The binder covered a surface of AP-2 complex subunit sigma where a helical patch of aliphatic and aromatic side chains adjoins a strand and loop bearing basic residues. All structures and outcomes were computed, and none was confirmed by experiment.

Target sequence: MLSFILIQNRQGKTRLAKWYVPYSDEEKIKLKGEIHRLVAPRDQKYQSNFVEFRNHKVVYRRYAGLFFCACVDTNDNELAYLEAIHFFVEVLDSFFGNVCELDLVFNFYKVYAILDEVFLAGEIEETSKQVVLTRLEHLDKLE

Starting minibinder, 63 residues: QILDLFYALSPRQQRTYMRLFLEFVERGIFFFDYPENEGEEVEDMDEIDRELGAIYRRAKRVL

Predicted complex (target, then binder):
């Protein structure tokens, strides 16, 4: 089960945070900093997409200058969550057309809606790109 | 430029955007680094955070 999802830029600024565990505000601040320090300096040439973090695993993927990070239980299938992150990025890219940091920040409500379609209550929920995109057409709240 | 995109919205769309913004912030769903009080400094605040803060303050004032 997911503990949290973070999207951070190279400087460590958080662009999306989804917490599935009821962390305190102090813990959230610490986790954001710890994840940035853990994933940002890794050399892609010599790195895996998995790293131990406390008593959990961090699964991450770099895309468009952003780090997409998921913290999952040690017993979770880390490959399934890596594929779910890849799928999430592909949905974003299809929806926005070459998604960038600005798209994620300005369209936060759509990005969180997509996230919730892919992940529900810390579980991988939807894996069909067309299903997610179709649901988003019905969820656009700007008139 | 977040503010440029926001002000390019129609007045109706701007109001809807601000309602969504406040809803997400109040529910603890949307997070960004900004000062809660005017004149305060937030460590590592960048231009995106500053622009989001401007939208937040406008929404609190008009809604």
């Amino acid at each position: 089960m997911l503990s949290f999802i973070l999207i951070q830029n190279r400087q460590g600024k958080t662009r999306l945070a989804k917490w599935y565990v009821p962390y305190s505000d102090e813990e959230k601040i610490k986790l954001k900093g710890e994840i940035h320090r853990l994933v940002a300096p890794r050399d892609q040439k010599y790195q895996s997409n998995f790293v131990e973090f406390r008593n959990h695993k961090v699964v991450y993927r770099r895309y468009a200058g952003l780090f997409f990070c998921a913290c999952v239980d040690t017993n979770d299938n880390e490959l399934a969550y890596l594929e779910a992150i890849h799928f999430f990025v592909e949905v974003l890219d299809s929806f926005f057309g070459n998604v960038c940091e600005l798209d994620l920040v300005f369209n936060f409500y759509k990005v969180y809606a997509i996230l919730d379609e892919v992940f529900l209550a810390g579980e991988i929920e939807e894996t069909s790109k067309q299903v997610v995109l179709t649901r988003l057409e019905h969820l656009d709240k700007l008139e | 430029q977040i503010l440029d995109l926001f002000y390019a919205l129609s007045p109706r769309q701007q109001r809807t955007y601000m309602r969504l913004f406040l809803e997400f912030v109040e529910r603890g769903i949307f997070f960004f680094d900004y000062p809660e009080n005017e004149g305060e400094e937030v460590e590592d605040m960048d231009e995106i955070d500053r622009e989001l803060g401007a939208i937040y303050r406008r929404a609190k004032r008009v809604l």

The binder's first helix lay against target L102 and F106, and its second against F108, Y109 and Y112. A long loop and the third helix reached target K13 and R15. Each trial was compared with the reference, the best design up to that point.

## Trial 1: L5W/F30W

With L5W/F30W in the binder, predicted affinity fell sharply. Binder L5 had rested on target L102 and F106, and binder F30 on target F108. The variant could not be placed reliably, perhaps because one or both tryptophans were too bulky.

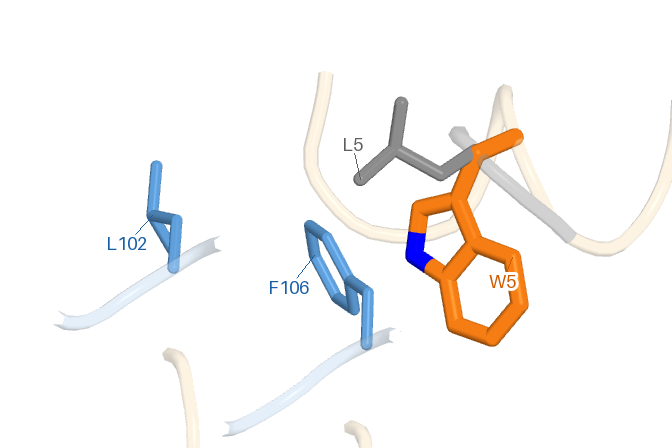
L5W beside target L102 and F106, with the old side chain gray, the new one orange and target residues blue. These views use one predicted model apiece and draw its polar contacts as dashes; the description keeps to bonds found in a majority of the models.

## Trial 2: Q13L/L20E

Modelling indicated that Q13L/L20E greatly weakened the interface, leaving no dependable binding mode. In the second helix, Q13 had only grazed the target, whereas L20 had lain against target Y109. A carboxylate on that aromatic surface was the likelier cause.

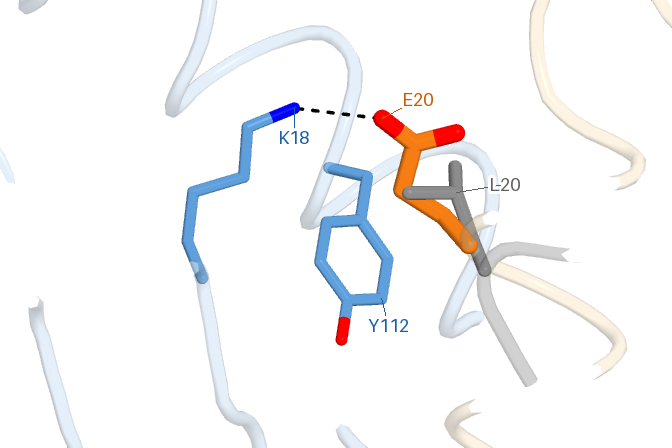
L20E with target K18 and Y112, the old binder superimposed on the new pose.

## Trial 3: F21I/D44G

Incorporating F21I/D44G slightly boosted predicted affinity, and the variant became the reference. Binder I21 still met target F108, and G44 kept the backbone hydrogen bond to target K13. These preserved contacts did not explain the gain.

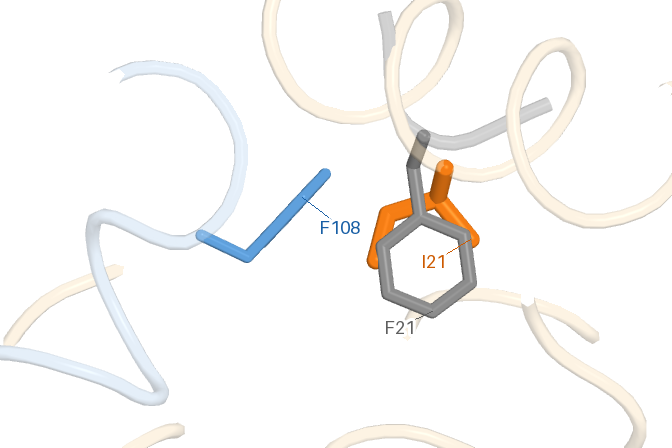
F21I beside target F108.

## Trial 4: L5I/D46Q

Predicted binding by the L5I/D46Q variant resembled that of the reference, which was retained. Binder I5 touched target F106 but no longer L102. In the loop, Q46 exchanged a salt bridge with target R15 for hydrogen bonds to target N9, Q11 and R15, possibly an even trade.

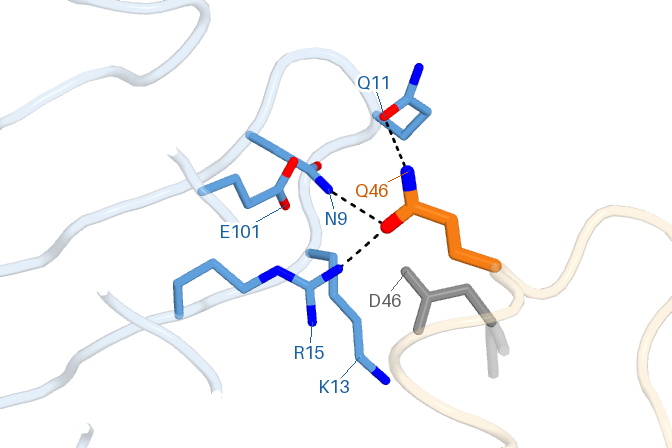
D46Q among target N9, Q11, K13, R15 and E101.

## Trial 5: L5I/D49E

After L5I/D49E, computed affinity was on a par with the reference, and neither replacement was kept. Binder I5 reached both target L102 and F106. E49, in the third helix, lost the salt bridge to target R15, suggesting that this pairing was dispensable.

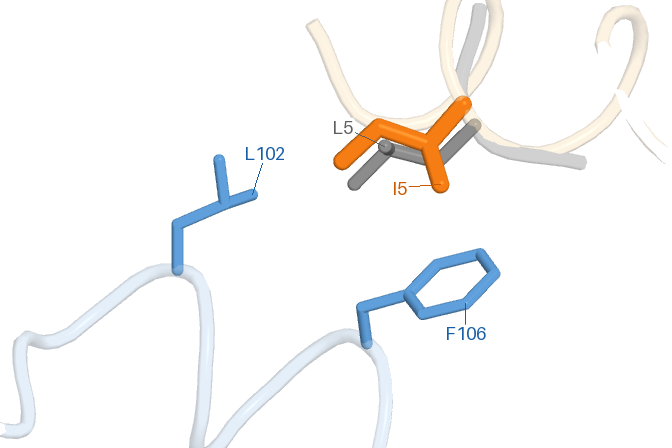
L5I beside target L102 and F106.

## Trial 6: D4E/G44D

When D4E/G44D was introduced, predicted affinity held and the reference stood. Binder position 4 made no lasting contact in either form. Restoring D44 added a salt bridge to target K13 without evident benefit, as can happen when water competes for exposed charges.

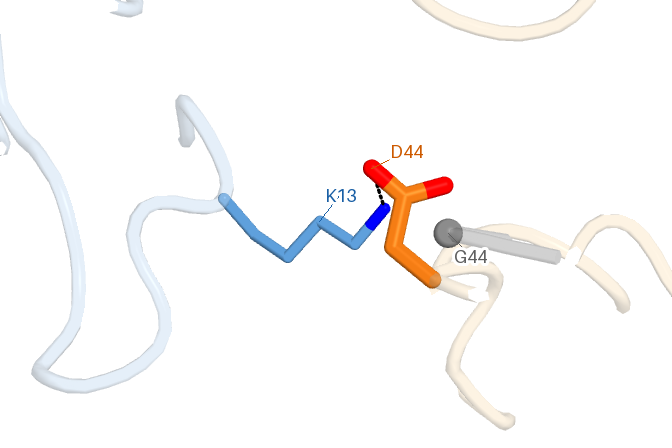
G44D beside target K13.

## Trial 7: L5R/F31V

L5R/F31V strengthened the modelled interface and was carried forward. Binder R5 still lay against target L102 and F106 and added a salt bridge to D103, a plausible fit for arginine's aliphatic stem and charged tip. Position 31 made no persistent contact, but nearby I29 gained a hydrogen bond to target Y112 and D33 paired with target K13, so either replacement could have contributed.

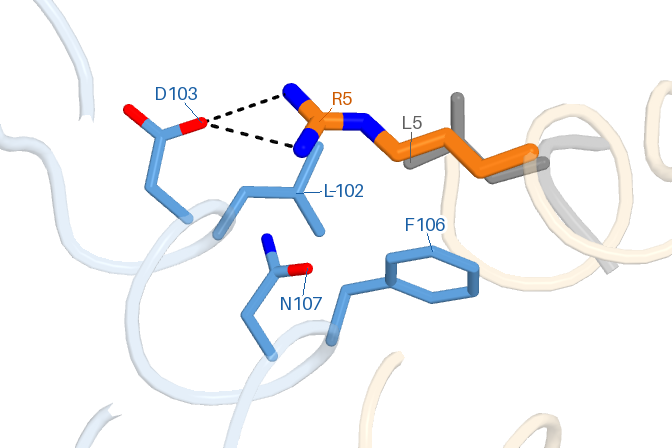
L5R among target L102, D103, F106 and N107.

## Trial 8: R12K/F24E

Incorporating R12K/F24E greatly reduced predicted affinity. Binder position 12 only brushed target E143 with either side chain. Binder F24 had spanned target F108, Y109 and Y112, whereas E24 reached only F108. Exchanging a ring for a charge in this aromatic cluster probably drove the loss.

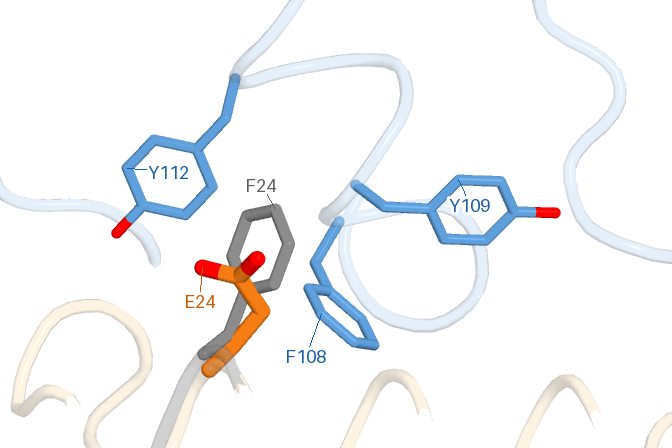
F24E against target F108, Y109 and Y112.

## Trial 9: R5L/I48K

Predicted binding by the R5L/I48K variant trailed the reference by far, and its placement was uncertain. R5L removed the charge that paired with target D103, but earlier designs had docked with leucine there. Suspicion therefore fell on K48, which put a positive charge where the binder's isoleucine had contacted target R15, E101 and V105.

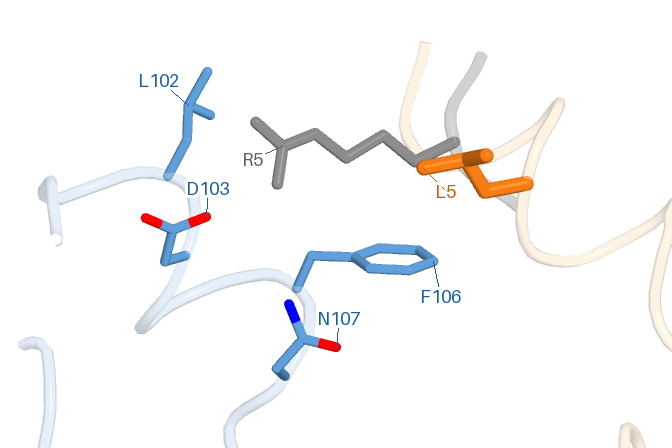
R5L with target L102, D103, F106 and N107.

## Trial 10: Q1R/P35S

After Q1R/P35S, expected affinity was about level with the reference, which stayed in place. Binder position 1 skimmed target L102 and position 35 had no regular partner, before or after, consistent with peripheral roles.

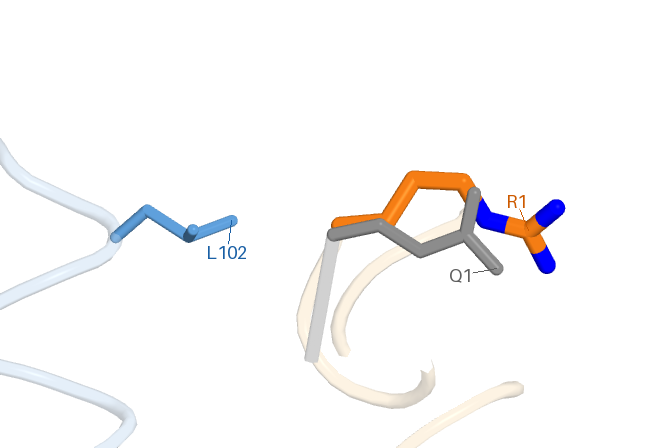
Q1R beside target L102.

## Trial 11: Q1R/D33N

With Q1R/D33N in the binder, predicted affinity fell. R1 settled against target L102, but target K13 lost both its salt bridge to binder position 33 and its hydrogen bond to the G44 backbone. Since Q1R had just been tolerated, this combined loosening of the loop was a possible cause.

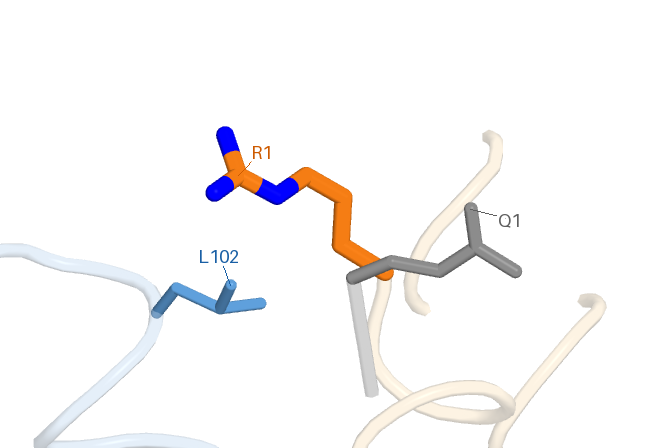
Q1R and target L102.

## Trial 12: F30L/D33N

Modelling indicated that F30L/D33N slightly strengthened the interface, making this the reference. Binder L30 kept target F108 and touched L16 in place of Y112, while binder R27 gained a hydrogen bond to target Y112. N33 again gave up the salt bridge, but G44 kept its bond. Leucine may have fitted better between the target's strand and helix, although it was not tested alone.

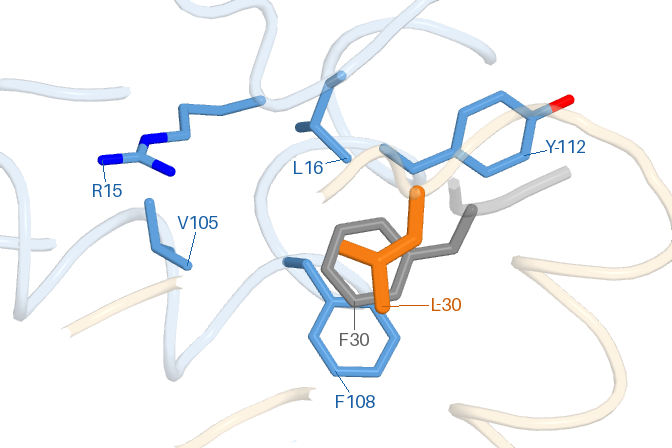
F30L among target R15, L16, V105, F108 and Y112.

## Trial 13: L9M/G28A

Incorporating L9M/G28A severely reduced predicted affinity and left no credible complex. Binder L9 had contacted target L142, and G28 had sat near target A17 and W19. The loop may need a backbone conformation that favors glycine, but the contacts did not settle the cause.

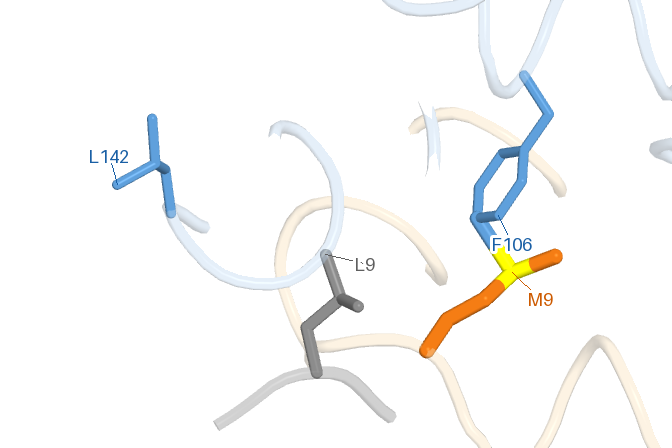
L9M with target F106 and L142.

## Trial 14: L9Y/Y17V

Computed binding by the L9Y/Y17V variant trailed that of the reference. Binder Y17 had hydrogen-bonded to the backbone of target F106 and contacted F106, F108, Y109 and L142, whereas V17 retained only L142. Binder Y9 gained contact with target F106, apparently too little to compensate.

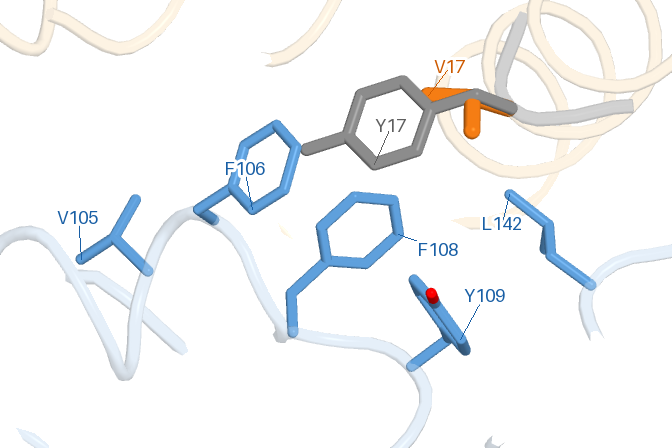
Y17V among target V105, F106, F108, Y109 and L142.

## Trial 15: I29L/G44W

After I29L/G44W, the binder showed a loss in predicted affinity. L29 stayed on target Y112, but its backbone bonded to that residue instead of target A17. W44 lost the hydrogen bond to target K13 that both glycine and aspartate had made. Either change could have unsettled the loop.

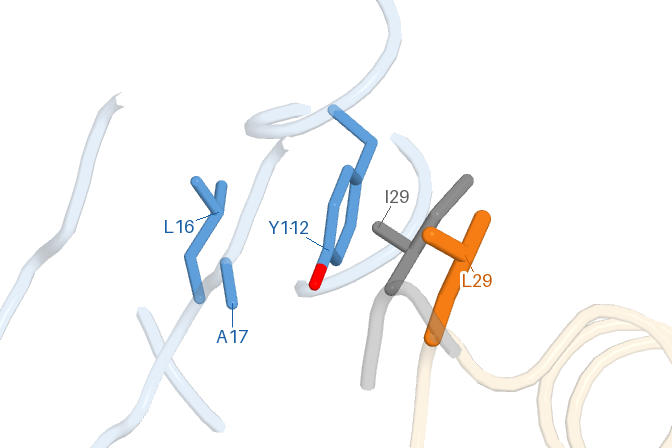
I29L beside target L16, A17 and Y112.

## Trial 16: I21L/Y56I

When I21L/Y56I was introduced, predicted affinity dropped. Binder L21 still met target F108, and position 56 in the third helix had no stable target contact in either form. Contacts at these positions left the decline unexplained.

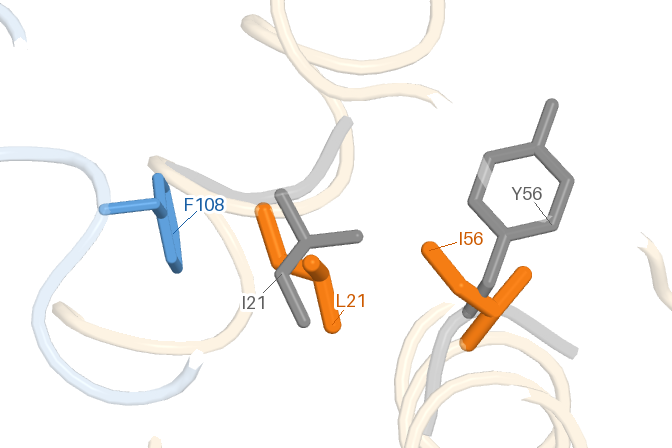
I21L/Y56I with target F108.

## Trial 17: L20W/R27V

L20W/R27V greatly weakened the modelled interface. Binder W20 remained on target F108 and Y109, but V27 lost the hydrogen bond to target Y112, and binder I29 lost its backbone pairing with target A17. Crowding by tryptophan, removal of arginine or both may have been responsible.

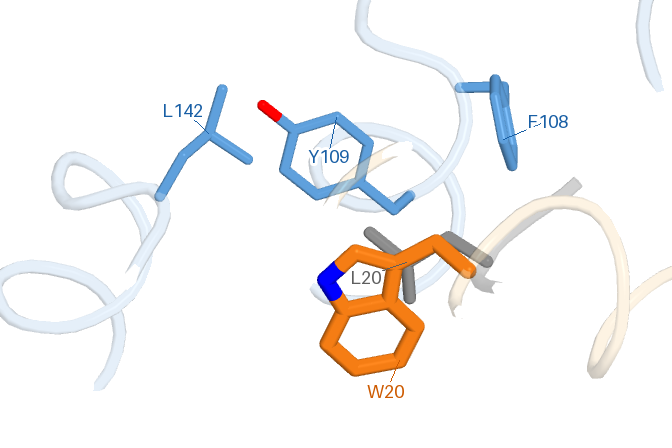
L20W against target F108, Y109 and L142.

## Best design and target preferences

The best design came from trial 12 and carried L5R/F21I/F30L/F31V/D33N/D44G. Its predicted binding far surpassed that of the start, and its interface was modelled with confidence.

Final sequence: QILDRFYALSPRQQRTYMRLILEFVERGILVFNYPENEGEEVEGMDEIDRELGAIYRRAKRVL

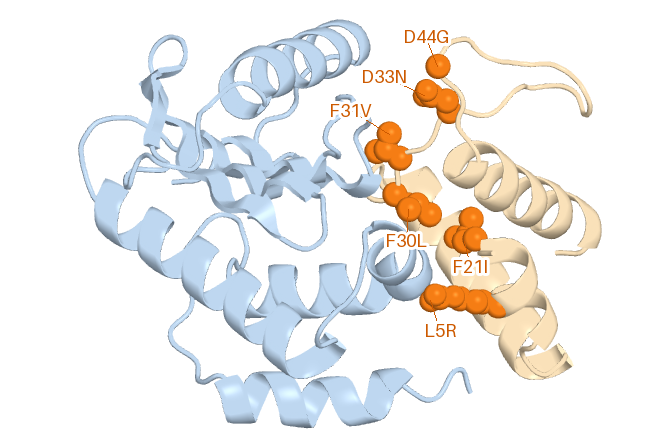
The final complex, with the target pale blue, the binder pale orange and side chains that differ from the start as orange spheres.

The predictions favored a hydrophobic second helix against target F108, Y109 and Y112, with aromatic Y17 and F24 and aliphatic L20 and I21. At binder position 5, arginine combined nonpolar contact with a salt bridge to target D103. In the favored loop, I29 and V31 paired with the backbone of the target strand, L30 met target L16 and F108, and glycine or aspartate at 44 bonded to target K13. Binder I48 supplied nonpolar contact beside acidic D46 and D49, either of which could give up its salt bridge to target R15 in the variants tested.

Because replacements came in pairs, the cautions are inferences. The predictions disfavored charge at binder positions 20, 24 and 48, a small side chain at 17, and variants that lost G28 or carried tryptophan at 5, 20, 30 or 44.